Researcher: The target is ferredoxin from Phormidium ambiguum IAM M-71, with the sequence MSTKTVLVCQSKACRKLGAAKVLAVFLAHSVPEVTVIGSTCLGQCGNGPMVLIEPEHIWYDRVNPDEVPAVIERHLKNDKPVLTMLYAKFHPKLK

The starting minibinder is PISEEDAKEYLMLARIVLHRYVNGIPTEEEAKEMLRIDLEDIIGGIKITEEDIEEVFKTLLDMYRRGASKEEMLKAAKKVINKILERKLNS

Here is the predicted structure of the unmutated complex.
């Protein structure tokens, strides 16, 4: 299992869309070797709540707090990014 | 047959796909492709055809739009997936 950092954008725009609750759900579910950080603006404010997972550079957009368990179980625990949540701008269409 | 654990994991992913689809984010074809890829990943070792996933998509989308409970959707998902799996073992 790789060490990962989860950056949850806490900019004013993302917080208006629910990013505080998104961060809270991540923090409530501790995963070994995963660090969860509330970040400053990630530069993609119109598409929030934004979540960035490093060092993989995987971006999730429009993240709903109800979707966070899927990221935890699939991506963080089993290294399987949640395909439907991928930010299309940085992760072009799957083929 | 699909395990209870695998069916629950698949439904979790499928509900995310369906939620985003009804809000206009992916196209219908993109949503079906995500459902197909996720199912192949969870079950493993079995190819899921476009016809297979069409059946899954229509069943679960209809239930999602009607507000069916997660428990009801889980039962339906298990039923349609097990039907698909039986066909593949007999082909």
């Amino acid at each position: 299992m790789s060490t990962k950092t989860v950056l949850v954008c806490q900019s004013k725009a993302c917080r208006k869309l629910g990013a505080a609750k998104v961060l809270a759900v991540f923090l409530a579910h501790s995963v070994p070797e995963v660090t969860v950080i509330g970040s400053t603006c990630l530069g993609q404010c119109g598409n929030g709540p934004m979540v960035l997972i490093e060092p993989e550079h995987i971006w999730y957009d429009r993240v709903n707090p109800d979707e966070v368990p899927a990221v935890i179980e699939r991506h963080l625990k089993n290294d399987k990014p949640v395909l439907t949540m991928l930010y299309a701008k940085f992760h072009p269409k799957l083929k | 047959p699909i395990s209870e654990e695998d069916a629950k994991e698949y439904l979790m992913l499928a509900r995310i796909v369906l939620h985003r689809y009804v809000n206009g984010i992916p196209t219908e074809e993109e949503a079906k492709e995500m459902l197909r890829i996720d199912l192949e990943d969870i079950i493993g070792g079995i190819k899921i055809t476009e016809e297979d996933i069409e059946e899954v998509f229509k069943t679960l989308l209809d239930m999602y739009r009607r507000g069916a409970s997660k428990e009801e959707m889980l039962k339906a998902a298990k039923k349609v997936i097990n039907k698909i799996l039986e066909r593949k073992l007999n082909s």

Modeller: Every structure and effect here is computed rather than measured, with each outcome resting on how a predicted interface is rated.

Researcher: What do the binder substitutions L13K, R20W and D38L do to binding?

Modeller: They greatly reduce predicted binding, leaving no reliable pose. In the starting binder, R20 on helix 1 forms salt bridges with target D61 and E67, hydrogen-bonds to the backbone of D61 and R62, and packs against M85. Tryptophan cannot replace that charged network. L13K also puts a positive charge where leucine lies against target R74, and D38L removes a negative one nearby, so the causes cannot be separated.

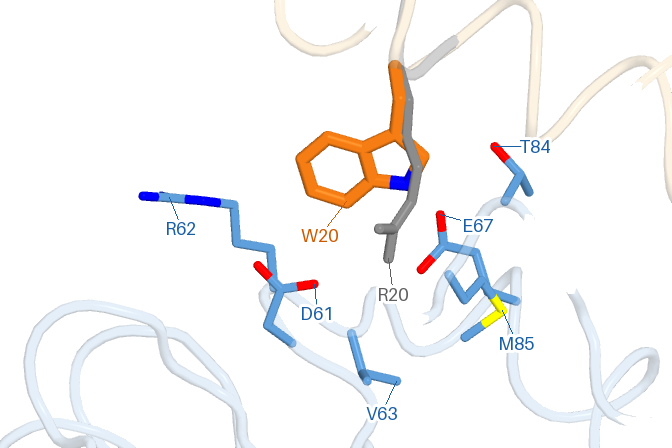
R20W is laid onto the earlier pose near target D61, R62 and E67, with the old side chain gray, the new one orange and target residues blue. Here and below, any dashes link polar atoms that lie close in one sampled model; the description keeps to bonds found in a majority of the models.

Researcher: Do M34L and S91N hurt the binder?

Modeller: No, predicted binding is essentially unchanged, so the starting design stays. On helix 2, leucine keeps methionine's contact with target T84 and adds L83 and L94, without evident benefit. Binder position 91 makes no lasting target contact either way.

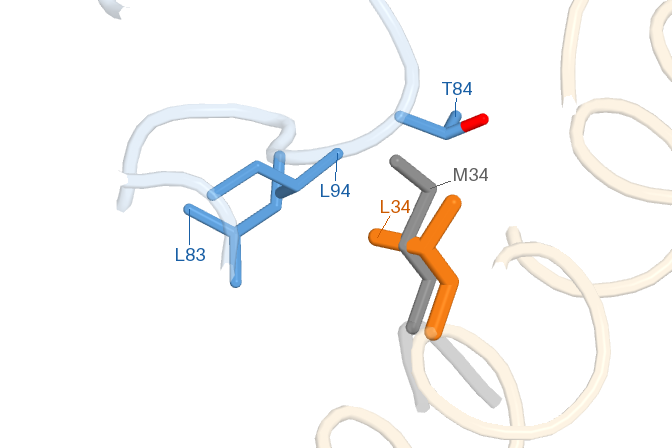
M34L is shown with target L83, T84 and L94.

Researcher: Is the design with E9Q, L13Y, I16S and R20K a weaker or stronger partner?

Modeller: Far weaker, the prediction suggests, with no dependable placement. All four positions are on helix 1. E9Q removes the charge that pairs with target R74, and serine is small and polar where I16 packs against target E67, T84 and M85. Lysine keeps R20's charge but offers fewer hydrogen-bonding options. Any of these, or the bulkier tyrosine, could contribute.

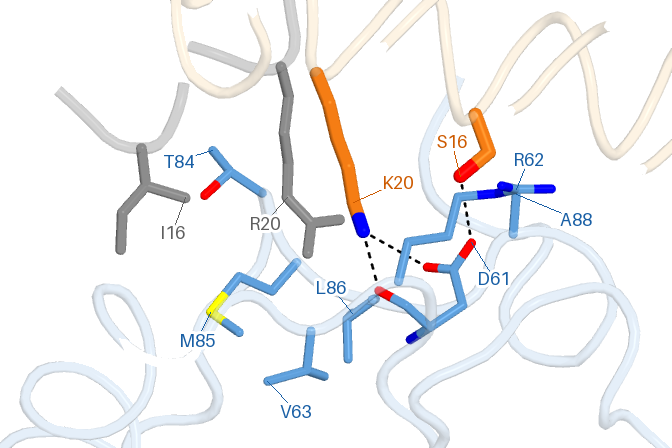
R20K and I16S are shown with target D61, R62, T84 and M85.

Researcher: My colleague thinks the H19R, S91N design binds more poorly than the best design so far. Is that true?

Modeller: No, modelled binding is comparable, and neither substitution is kept. On helix 1, H19 only grazes target N64, whereas arginine packs against it and forms a salt bridge with E67. The charges suit each other, but the added contact brings no clear gain. N91 again stays clear of the target.

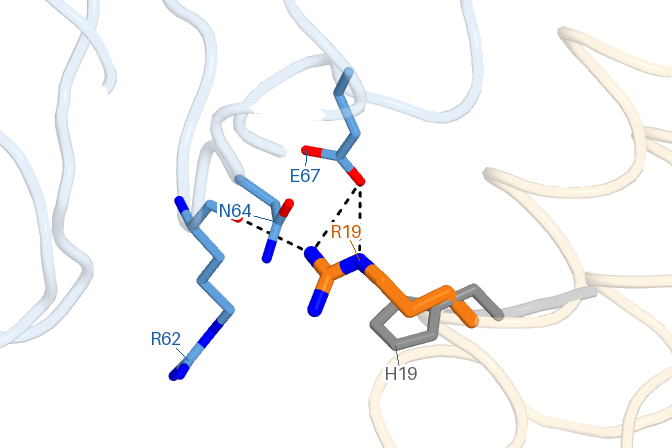
H19R is shown with target R62, N64 and E67.

Researcher: True or false: E9D, E30S and I42F together strengthen binding.

Modeller: False; predicted binding gets weaker. Binder E9 packs against target R74 and pairs with its charge, while aspartate holds no stable contact, probably because it is too short. On helix 2, E30S loses a faint touch on target K93, and position 42 still only brushes R74. The lost salt bridge is the likeliest cause, though it is not isolated.

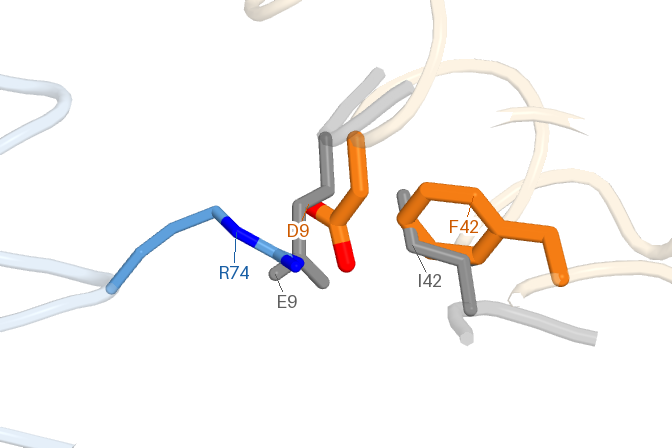
E9D and I42F are shown with target R74.

Researcher: How would you summarise the effect of E9Q, L13V and V17I?

Modeller: Reduced binding is predicted. Binder V13 and I17 retain their predecessors' contacts with target R74 and T84, respectively, but neutral Q9 leaves R74 and merely skims E73. Binder D41 also loses its salt bridge to R74. D38 forms one instead, which apparently does not compensate.

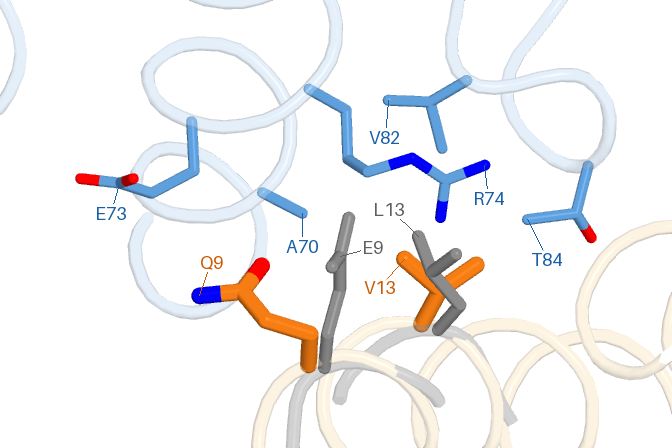
L13V and E9Q are shown with target E73, R74 and T84.

Researcher: Does combining V17T, M34L, D38S and D41S hurt?

Modeller: Yes, it hurts predicted binding. Binder T17 hydrogen-bonds to target T84, where valine packs, and L34 adds contact with L83. However, the serines strip two negative charges from helix 2. D38 is peripheral, but D41 pairs with both target R74 and K80, and losing those bridges plausibly outweighs the gains.

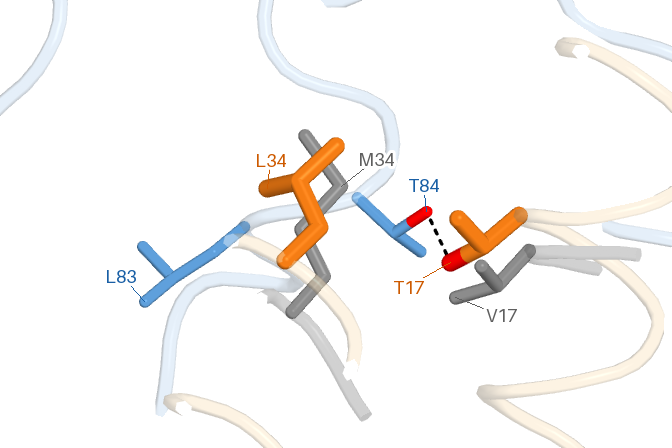
M34L and V17T are shown with target L83 and T84.

Researcher: Do I16H and V17Y make a weaker or stronger partner?

Modeller: Much weaker, it appears from the prediction, which finds no convincing pose. Binder I16 and V17 both rest against target T84, with I16 also meeting E67 and M85. I infer that this close packing cannot accommodate one or both of the more polar rings.

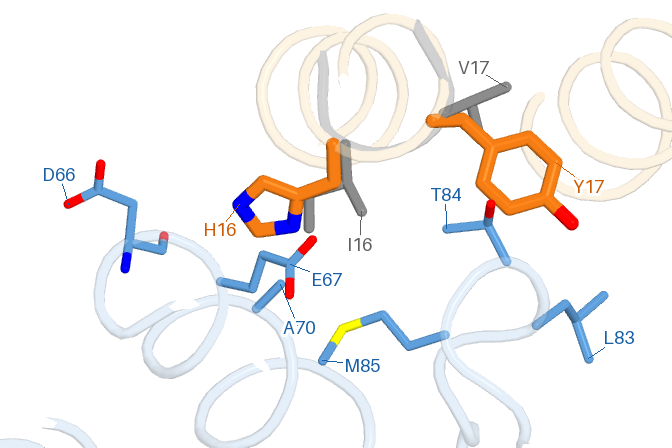
I16H and V17Y are laid onto the earlier pose near target E67, T84 and M85.

Researcher: Is my colleague right that I16V, H19R and M34L give poorer binding than the best design so far?

Modeller: No, this design is predicted to bind more strongly, and all three substitutions carry forward. Binder V16 keeps isoleucine's contacts with target E67, T84 and M85. R19 packs against target N64, L34 adds L83, and binder M12 now reaches E73 as well as A70. H19R and M34L each make little difference alongside S91N, so the smaller valine may help the helix settle, or the benefit may need the combination.

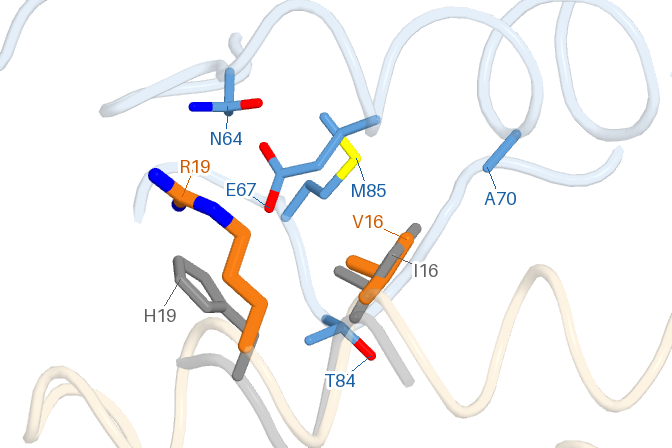
I16V and H19R are shown with target N64, E67, T84 and M85.

Researcher: True or false: adding N23K and K79R strengthens binding.

Modeller: True, predicted binding improves, making this the best design so far. Neither binder position, 23 on helix 1 or 79 on helix 4, has a persistent target contact before or after, so the contacts do not explain the gain.

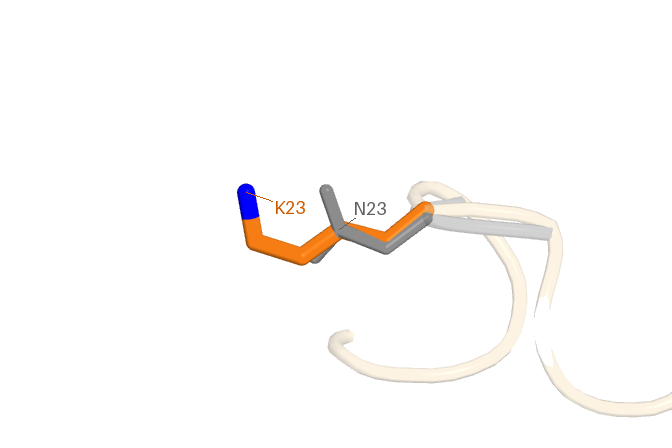
N23K is shown, with no target residue close enough to be drawn.

Researcher: What is the consequence of L13F, V16I and D41F?

Modeller: Predicted binding falls sharply. Binder F13 extends beyond target R74 to A70 and V82, and I16 touches the same residues as valine. F41 lies against target R74 and K80 but cannot form aspartate's salt bridges. Binder E9 stops packing on R74 and M12 loses E73, although D38 gains a bridge to R74. Aromatic bulk seems a poor exchange for charge pairing here.

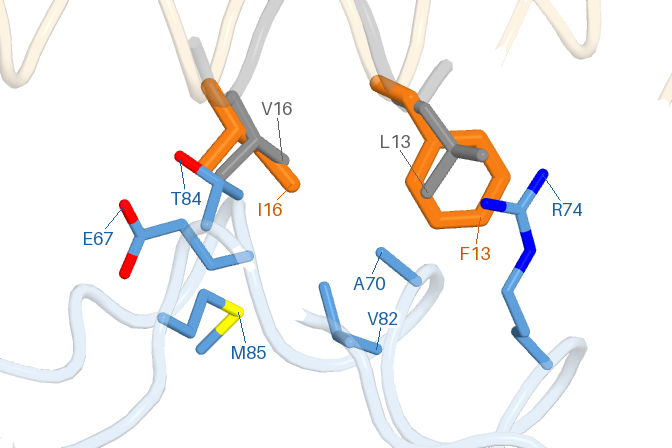
V16I and L13F are shown with target A70, R74, V82 and T84.

Researcher: Do E9D, M12I, L13F and R20G hurt binding?

Modeller: Yes, severely in the prediction, and no trustworthy pose remains. Glycine removes the whole side chain that ties binder position 20 to target D61, R62 and E67, and it tends to destabilise helices. The other substitutions alter the residues facing target A70, E73 and R74, so both ends of helix 1's contact surface change at once.

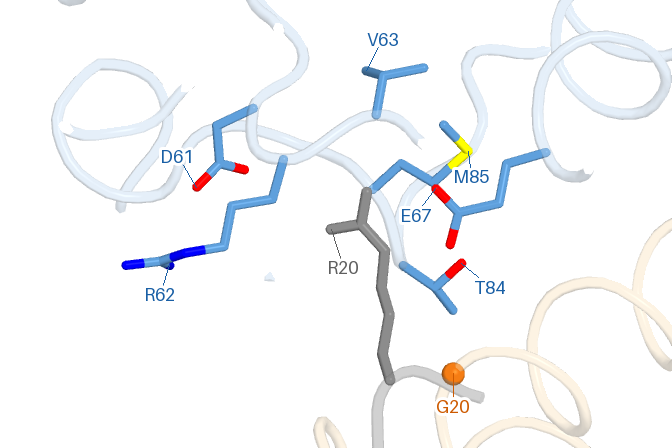
R20G is shown with target D61, R62 and E67.

Researcher: Is the V16I, V17I, R20F, D41Q design weaker or stronger?

Modeller: It is expected to be far weaker, with its position on the target uncertain. The isoleucines only modestly enlarge the side chains facing target T84. More probably, the damage comes from neutralising both binder R20, opposite target D61 and E67, and binder D41, opposite R74 and K80.

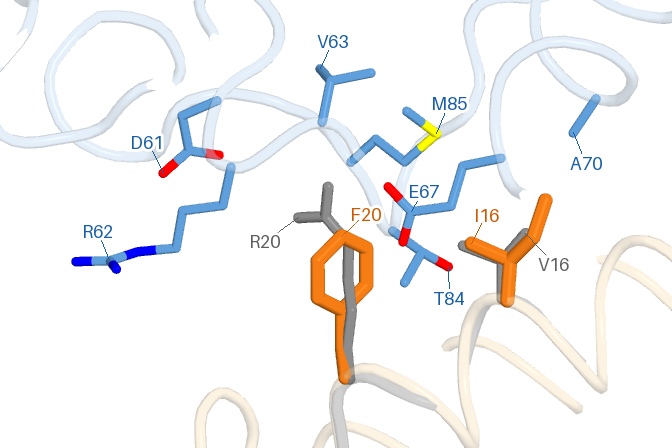
R20F and V16I are laid onto the earlier pose near target D61, E67, T84 and M85.

Researcher: My colleague expects E9Y and R20N to bind more poorly than the best design so far. Do you agree?

Modeller: Yes, predicted binding is much poorer, and no pose is credible. Asparagine can hydrogen-bond, but lacks the reach and charge of binder R20 for target D61 and E67. Tyrosine likewise cannot reproduce binder E9's salt bridge to target R74. Polarity alone seems insufficient in at least one of these places.

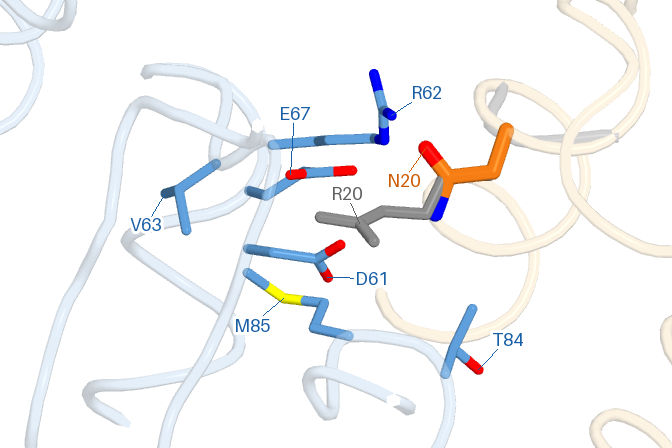
R20N is laid onto the earlier pose near target D61, R62 and E67.

Researcher: True or false: K8R, I25M, P26L and I81V strengthen binding.

Modeller: True, modelled binding improves, and all four are kept. In the loop after helix 1, binder M25 packs against target R62 as isoleucine does, and L26 lightly touches T84, where proline has no regular contact. Binder positions 8 and 81 engage no target residue. The loop may fit better, but these small contact changes do not establish why.

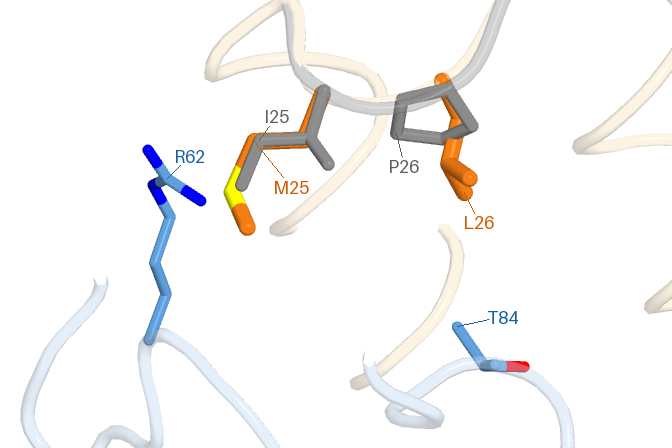
I25M and P26L are shown with target R62 and T84.

Researcher: What happens to binding with R19M and D41N?

Modeller: It is predicted to weaken. In the best design so far, binder R19 packs against target N64 and bridges to E67. Methionine touches N64, D66 and E67 but has no charge to offer. N41, despite resembling aspartate in shape, loses its hold on target R74 and K80, and binder L34 loses L83. Charge probably matters more than shape here.

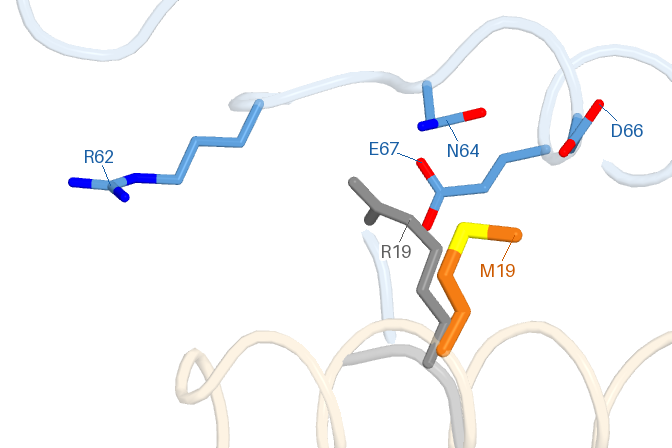
R19M is shown with target N64, D66 and E67.

Researcher: Is binding hurt by E9Q, L13F and I37A?

Modeller: Yes, the predicted loss is large. Binder Q9 again gives up target R74, and D41 loses its bridge to it. F13 adds contact with target A70 and may crowd this region. On helix 2, A37 drops a slight contact with target L83, which L34 also leaves. New contacts from binder R19 and R20 do not rescue the design.

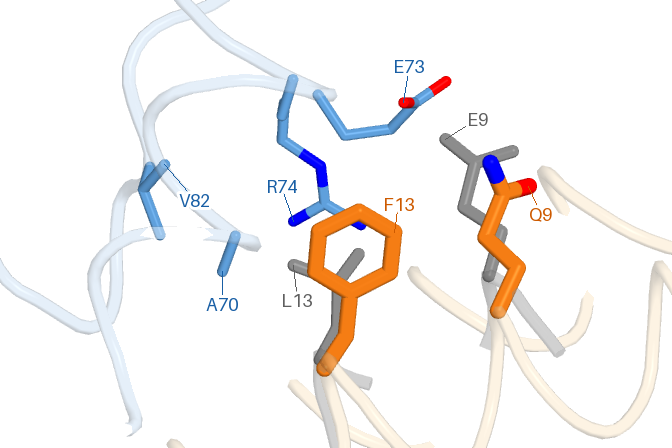
L13F and E9Q are shown with target A70, E73 and R74.

Researcher: Do M12F and D41M give a weaker or stronger partner?

Modeller: A much weaker one, according to the prediction. Binder M12 now lies along target P69, A70 and E73, whereas the stiffer phenylalanine misses E73. M41 loses both of aspartate's salt bridges and scarcely reaches target R74, and binder E9 stops packing there. Either substitution could be responsible.

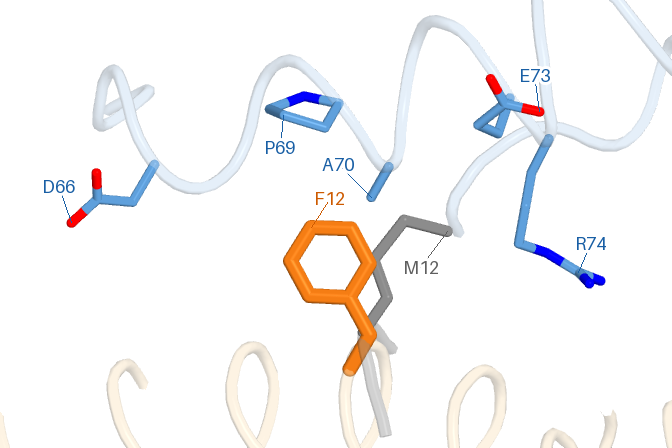
M12F is shown with target P69, A70, E73 and R74.

Researcher: Which design is best overall?

Modeller: The one carrying K8R, I16V, H19R, N23K, I25M, P26L, M34L, K79R and I81V. It has a confidently modelled interface and is predicted to bind far better than the start. Its sequence is PISEEDAREYLMLARVVLRRYVKGMLTEEEAKELLRIDLEDIIGGIKITEEDIEEVFKTLLDMYRRGASKEEMLKAAKRVVNKILERKLNS

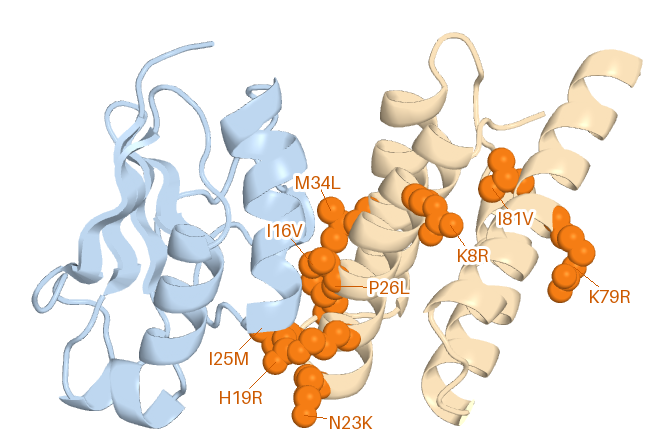
The final complex is shown with the target pale blue, the binder pale orange and the side chains that differ from the start as orange spheres.

Researcher: What does this target want from a binder?

Modeller: The predictions favor complementary charges on either side of compact, nonpolar packing. On one side, binder R20 engages target D61, E67 and nearby backbone, supported by R19 at N64 and E67 and by M25 against R62. On the other, binder E9 needs its length and negative charge for target R74, while D41 pairs with R74 and K80.

Between them, the predictions favor aliphatic binder side chains: M12 along target P69, A70 and E73, L13 against R74, and V16, V17 and L34 over the patch around L83, T84 and M85.

Avoid replacing binder E9, R20 or D41, or putting rings at positions 12, 13, 16 and 17. Every design that does so fares worse in the predictions, though always with several substitutions at once, and extra contacts do not make up for lost charge pairs.